Substitutions in a minibinder against YsnE

The target is the putative N-acetyltransferase YsnE from Roseobacteraceae.

Target sequence: MNHMPVGGQLVMAIEIRTESAIAPDSRNLIDASQAALLEAFPPDECFSFSAEELDTPNTQFLVARIDGRAMGCVALVDQIKYGEIKRLFVSPKARGIGVARALMIALESAAEDIGLTHLRLETGEQLAEAVSLYRSLGYTDRGAFGDYPDIASNLFMEKAVGIEVTIS

Starting binder: MKKDLRLLIEIDIYISKKDGGLYLRVNIIMTLKKGKKKPEKEVHYVMEIELDEDFDLSEDELFDIIDKYVDKALKKAAKKLKKLK

Predicted complex (target, then binder):
């Protein structure tokens, strides 16, 4: 923390909204996300979507900005029977103030709004911080899905969303 | 139809003029719009918490407190938005 004001106040604003995946700030976040994956996995095991692959009608690319600066992202991909979460990334400069959690909550709200009932993700067991976040949000383990290989180091998770008993 | 979601989180830490206490205020605004003409739904949620006045809060402790209450406020705001369907 830079400074706690004496007799004043500290103001910080985090804004999350849909942005183009191919905009310059989005490309920078996607590149940073890819670089982080390559530190953890060999290049031939990093099959994450490019900015162009995320620039589709079935994808919502969410960007988190702190005081106007793009600091994190996540993509919701509508796979028809479920929503897939991809490219969750928060800049190290913005760690520890809830940006990743805010991105996930915004994504879940967007998923519910378009009528998705389940969200799924694939991650690596060694990405402990990400796994801890997903568990804290109510994601639970499941088997492989889609075209993902069922490799022991891969972790697949799922959460039911948008299902509740309502009064008409 | 795809809706445009916007989430704003404002965090304010201040010393109250009324009682001299140190407070954390978290203001959440969640907006869902269809098109550009008007918002479809909008939720405002405000949480305000008096902080411990021991003066020895480290930077890490303050961030932990902020993270905790931002998480609580986000969950409440998301729940309110869901009920507006």
């Amino acid at each position: 923390m830079n400074h706690m004001p004496v007799g004043g106040q500290l103001v910080m604003a985090i804004e999350i909204r849909t942005e183009s995946a191919i905009a310059p700030d989005s490309r920078n976040l996607i590149d940073a996300s890819q670089a982080a994956l390559l530190e953890a996995f060999p290049p031939d095991e990093c099959f994450s979507f490019s900015a162009e692959e995320l620039d589709t009608p079935n994808t919502q690319f969410l960007v988190a900005r702190i005081d106007g600066r793009a600091m994190g992202c996540v993509a919701l991909v509508d796979q028809i029977k479920y929503g897939e979460i991809k490219r969750l990334f928060v800049s190290p400069k913005a760690r520890g103030i809830g940006v990743a959690r805010a991105l996930m909550i915004a994504l879940e709200s967007a998923a519910e709004d378009i009528g998705l009932t389940h969200l799924r993700l694939e991650t690596g067991e060694q990405l402990a911080e990400a796994v801890s976040l997903y568990r804290s949000l109510g994601y639970t383990d499941r088997g492989a899905f889609g075209d993902y290989p069922d490799i022991a180091s891969n972790l697949f998770m799922e959460k039911a969303v948008g299902i509740e008993v309502t009064i008409s | 139809m795809k809706k445009d979601l916007r989430l704003l989180i404002e965090i304010d830490i201040y010393i109250s003029k009324k009682d001299g206490g140190l407070y954390l205020r978290v203001n959440i605004i969640m907006t869902l719009k269809k098109g550009k003409k008007k918002p479809e739904k909008e939720v405002h949620y405000v949480m305000e918490i008096e902080l411990d006045e021991d003066f020895d809060l480290s930077e890490d402790e303050l961030f932990d407190i902020i993270d905790k209450y931002v998480d609580k406020a986000l969950k409440k705001a998301a729940k309110k938005l869901k009920k507006l369907k």

Every structure here is predicted, and every binding outcome is inferred from those structures rather than measured.

1. Q: Where does L5M/L7K/I13V stand in predicted binding against the starting design, the initial baseline? A: Far behind it. In the baseline, binder Leu5 rests on target Ala106, Leu7 on target Ile16 and Ala102, and Ile13 on target Leu10. The mutant cannot be placed reliably. A charged lysine in a nonpolar patch is a plausible cause, but the substitutions are not separated here.

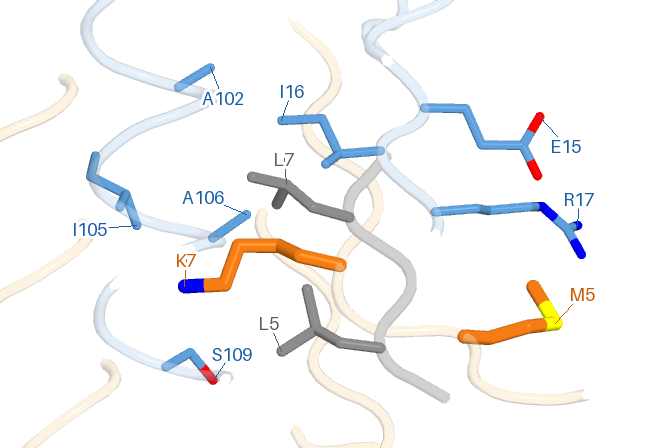
L7K and L5M near target Ile16, Ala102 and Ala106, with old side chains gray, new ones orange and target residues blue. Dashes in these pictures mark polar contacts in a single prediction; the text counts only contacts that most of the models share.

2. Q: Is L7Y predicted to disrupt association with the target? A: No, association is about unchanged, and the baseline stays. Binder Tyr7 still meets target Ala102 and hydrogen-bonds to the backbone of target Ile97 and Gly98. Its backbone pairing slips from target Ile16 to Ile14, so the ring seems to be accommodated by a shift of the strand.

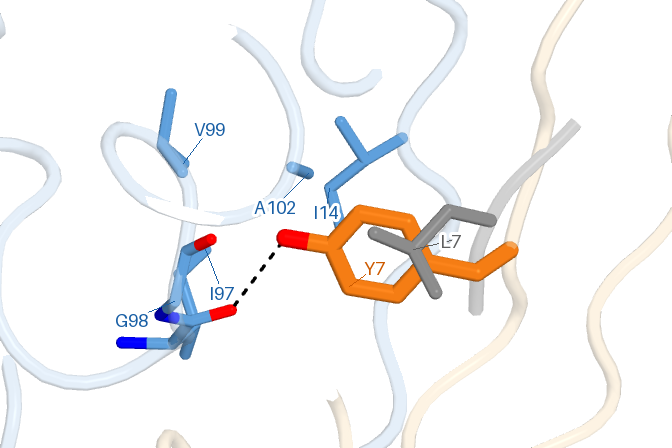
L7Y with target Ile14, Ile97, Gly98 and Ala102, the old binder overlaid on the new pose.

3. Q: Where does E59R land relative to the baseline in the predictions? A: On par, so it is not kept. Both side chains only graze target Met1 and Asn2, and the arginine also brushes target His3. Charge probably matters little at such a peripheral site.

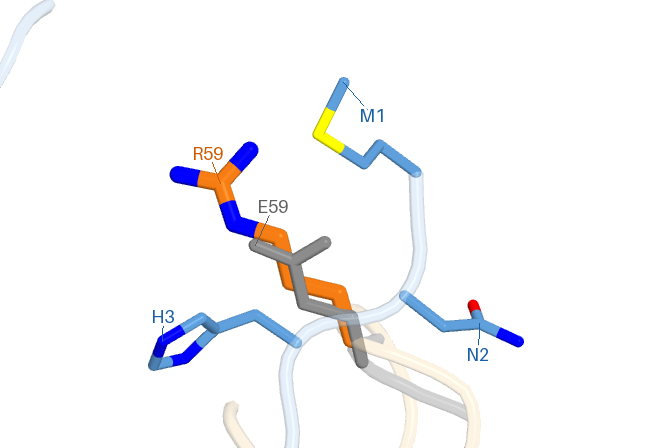
E59R beside target Met1, Asn2 and His3.

4. Q: Where does I13V stand in predicted binding? A: Ahead, and it becomes the baseline. Like the isoleucine before it, binder Val13 lies against target Leu10 and pairs with its backbone. Both side chains are beta-branched and suit a strand, and the contacts do not explain the gain.

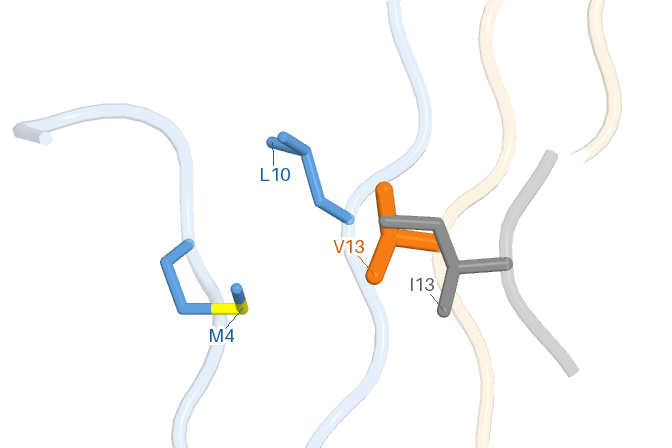
I13V beside target Met4 and Leu10.

5. Q: Does E59L/V70I/L74A disrupt the modelled association? A: Yes, severely. Binder Leu74 covers target Ala102 and Ile105, whereas Ala74 only skims target Arg101. In the shifted pose, binder Ile70 meets target Ile97 and binder Leu59 has no stable partner. Losing the leucine's nonpolar bulk may be the main cost, though it is not tested alone.

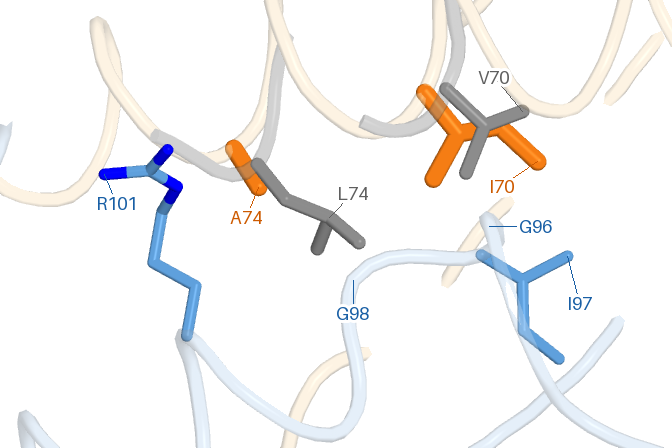
L74A and V70I near target Ile97 and Arg101, the old binder overlaid on the new pose.

6. Q: Where is R6Y predicted to land relative to the baseline? A: Above it, and it is carried forward with I13V. Binder Arg6 forms a salt bridge with target Glu15 but sits close to the positive target Arg17. Tyr6 lies against both and hydrogen-bonds to the glutamate. The neutral ring probably removes repulsion while preserving a polar contact.

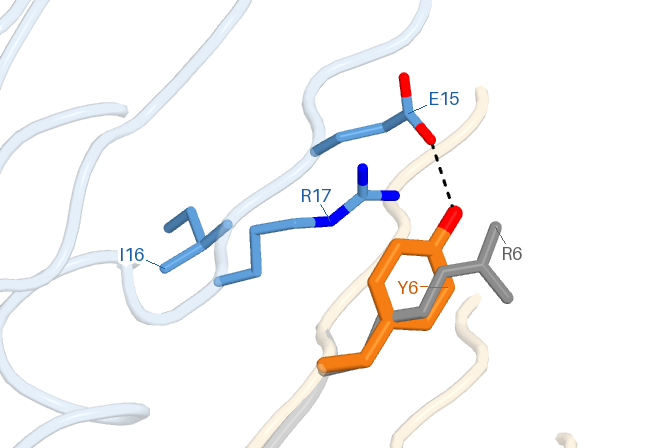
R6Y with target Glu15, Ile16 and Arg17.

7. Q: How does D71K compare with the baseline in predicted binding? A: It falls far behind. Binder Asp71, on the helix, forms a salt bridge with target Arg101, and the mutant has no dependable pose. Lysine presumably turns that attraction into repulsion.

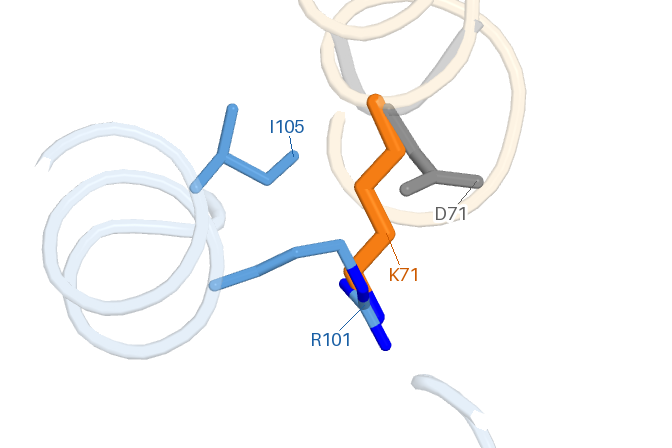
D71K near target Arg101 and Ile105, the mutant overlaid on the earlier pose.

8. Q: Is L32N expected to disrupt association? A: Yes. Binder Leu32, on the second strand, leans on target Asp113, while Asn32 scarcely reaches that residue or target Ser109. The pose shifts, and binder Tyr6 loses its hold on target Glu15. The leucine's nonpolar bulk may help seat this edge of the binder.

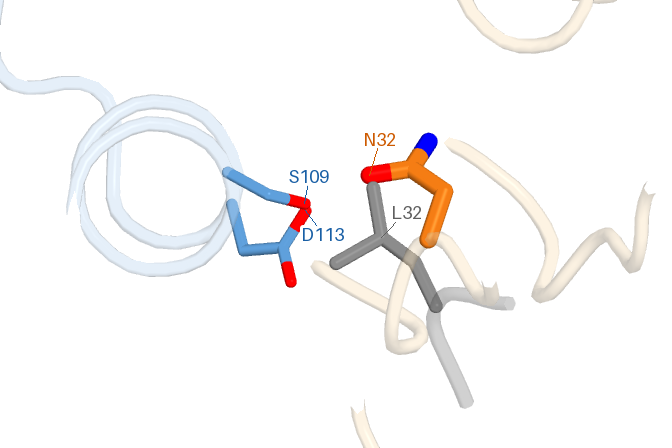
L32N near target Ser109 and Asp113, the old binder overlaid on the new pose.

9. Q: Where does L5F land in the predictions? A: Below the baseline. Binder Phe5, in the loop before the first strand, keeps the leucine's contact with target Ala106 and adds target Ser109. The contacts do not explain the decline, though a rigid ring may fit poorly against this helix.

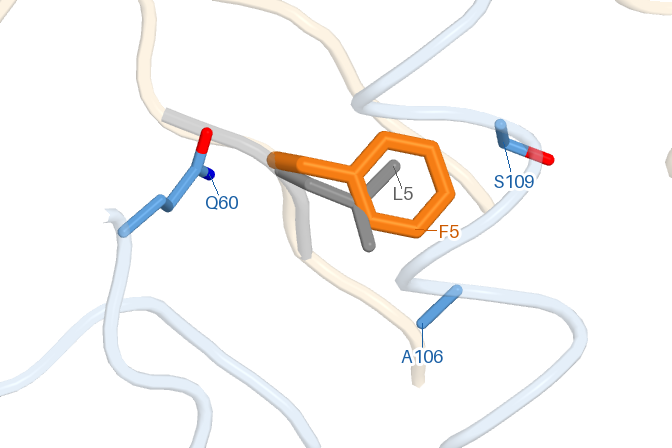
L5F with target Gln60, Ala106 and Ser109.

10. Q: Where does D4Y stand in modelled binding? A: Behind the baseline. Binder Asp4, in the same loop, only brushes target Thr18, and Tyr4 only brushes target Ile16 and Arg17. However, the backbone pairing with target Ile16 passes from binder Leu7 to Leu5. A residue with little contact of its own can apparently disturb the strand's alignment.

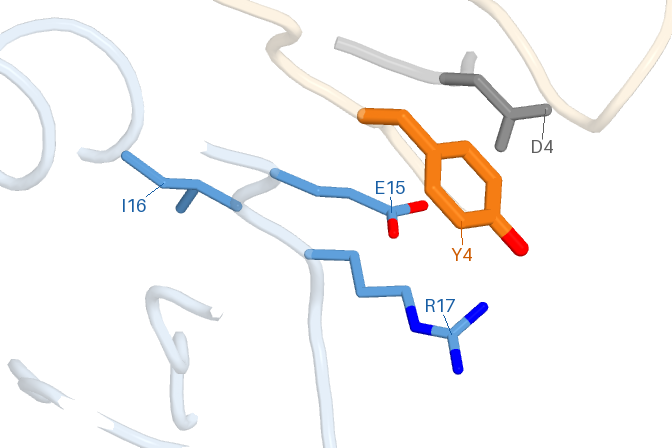
D4Y near target Glu15, Ile16 and Arg17, the old binder overlaid on the new pose.

11. Q: Does I15Q disrupt the predicted association? A: No, it is essentially unaffected, and the baseline stays. Binder residue 15, at the far end of the first strand, makes only glancing contact with target Gly7 in either form. That may be why a polar side chain is tolerated.

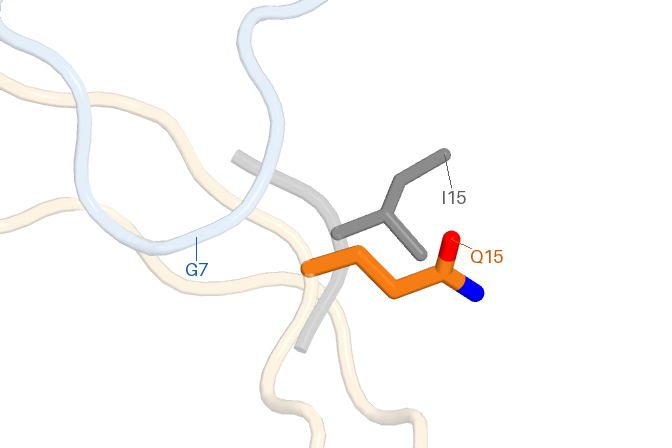
I15Q beside target Gly7.

12. Q: Where is L5R/L7I/K75E predicted to land? A: Above the baseline, and all three substitutions are carried forward. Binder Arg5 trades the leucine's contact with target Ala106 for hydrogen bonds to target Ser109, packing against Ala110 and a salt bridge with Asp113. Binder Ile7 keeps the backbone pairing with target Ile16, while its side chain now meets target Ile105 and Ala106. Binder Glu75 only grazes target Arg101. These gains seem to outweigh the lost bonds from binder Lys3 to target Asp113 and binder Tyr6 to target Glu15, but no single substitution can take the credit.

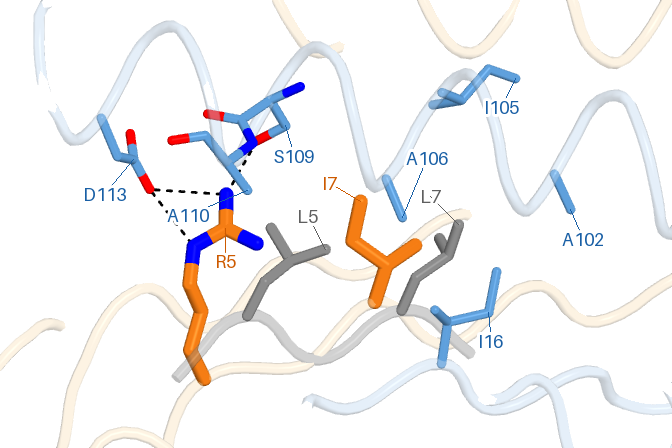
L5R and L7I with target Ile16, Ile105, Ala106, Ser109 and Asp113.

13. Q: Where does I7K/I9M/V70I stand in predicted binding? A: Far behind the baseline. Binder Ile7 and Ile9 pair with target Ile16 and Ile14 and cover nonpolar residues on the target helix. The mutant adopts a different pose in which none of the substituted residues holds a lasting contact. As in the first mutant, the cost of burying binder Lys7 is a likely but unisolated cause.

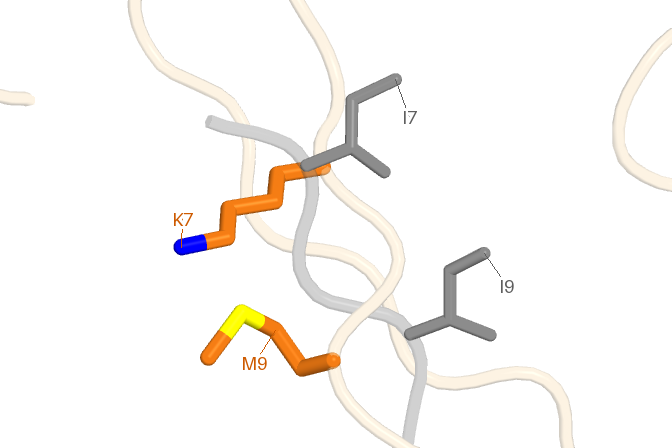
I7K and I9M, the old binder overlaid on the new pose, with no target residue near enough to draw.

14. Q: Is R5K/I9L/I15L predicted to disrupt association? A: Yes. Binder Lys5 keeps the salt bridge with target Asp113 but loses the contacts with target Ser109 and Ala110. Binder Leu9 retains the isoleucine's partners, and binder Leu15 adds contacts with target Val6, Gly7 and Gly8. Lysine may be unable to replace arginine's forked hydrogen-bonding group, although the other substitutions could contribute.

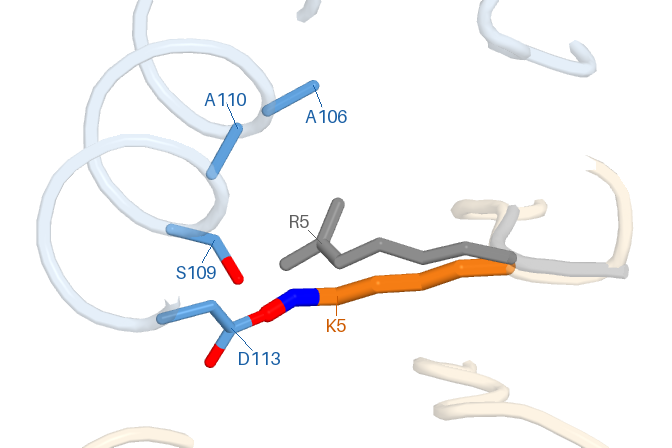
R5K with target Ala106, Ser109, Ala110 and Asp113.

15. Q: Where does I9V/L62F/V70D land in the predictions? A: Far below the baseline. Binder Ile9 rests on target Ala102, while binder Leu62 and Val70 lightly touch target Met4 and Ile97, respectively. The mutant yields no trustworthy pose, so the cause is uncertain. Placing aspartate in a nonpolar setting could upset either the interface or the binder's own fold.

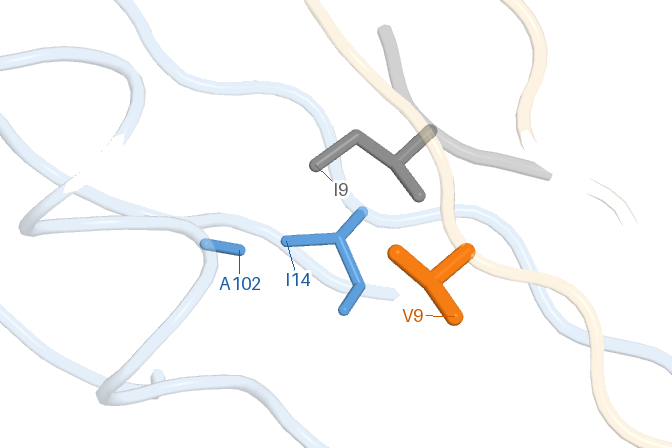
I9V near target Ile14 and Ala102, the mutant overlaid on the earlier pose.

16. Q: How does R5Y stand against the baseline in predicted binding? A: Far behind. Binder Tyr5 still touches target Ser109 and Ala110 and hydrogen-bonds to target Asp113, but the salt bridge and the hydrogen bonds to the serine disappear. As the pose shifts, binder Ile9 and Met30 leave target Ala102 and Ile105. This single substitution suggests that arginine's charge and shape both matter here.

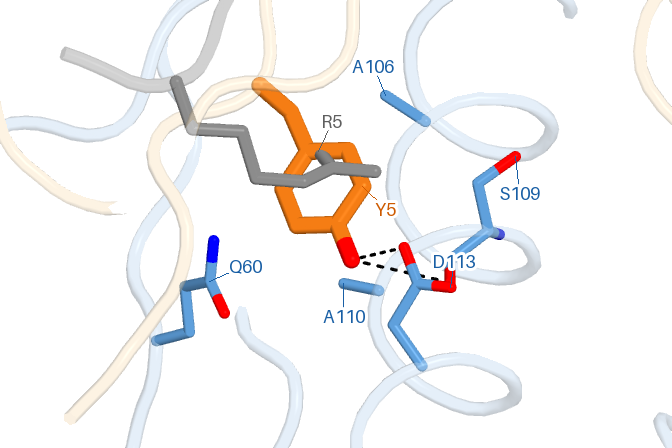
R5Y with target Gln60, Ser109, Ala110 and Asp113, the old binder overlaid on the new pose.

The best design overall is mutant 12, which carries L5R/R6Y/L7I/I13V/K75E. It is predicted to bind far better than the start, and its interface is modelled with confidence.

Final binder: MKKDRYILIEIDVYISKKDGGLYLRVNIIMTLKKGKKKPEKEVHYVMEIELDEDFDLSEDELFDIIDKYVDKALEKAAKKLKKLK

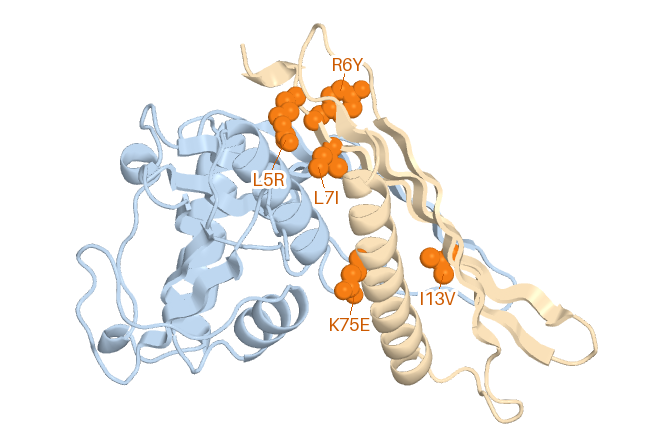
The final complex, with the target pale blue, the binder pale orange and side chains that differ from the start as orange spheres.

The predictions favor a binder strand that pairs with the target's own, joining the backbones of binder residues 7, 9, 11 and 13 to target Ile16, Ile14, Met12 and Leu10. Nonpolar side chains at binder positions 7 and 9 suit the patch formed by target Ala102, Ile105 and Ala106. Valine is preferred to isoleucine at binder position 13, and tyrosine to arginine at position 6, beside target Arg17.

Along the target helix, they favor complementary charges: binder Arg5 for target Asp113 and Ser109, and binder Asp71 for target Arg101. Binder Lys34 and Lys82 add salt bridges with target Asp113 and Glu112, though neither is varied. Leucine is worth keeping at binder position 32, and probably at 74.

They disfavor aromatic rings at binder positions 4 and 5 and a positive charge at 71. Binder Lys7 and Asp70 also look risky, though both appear only alongside other substitutions.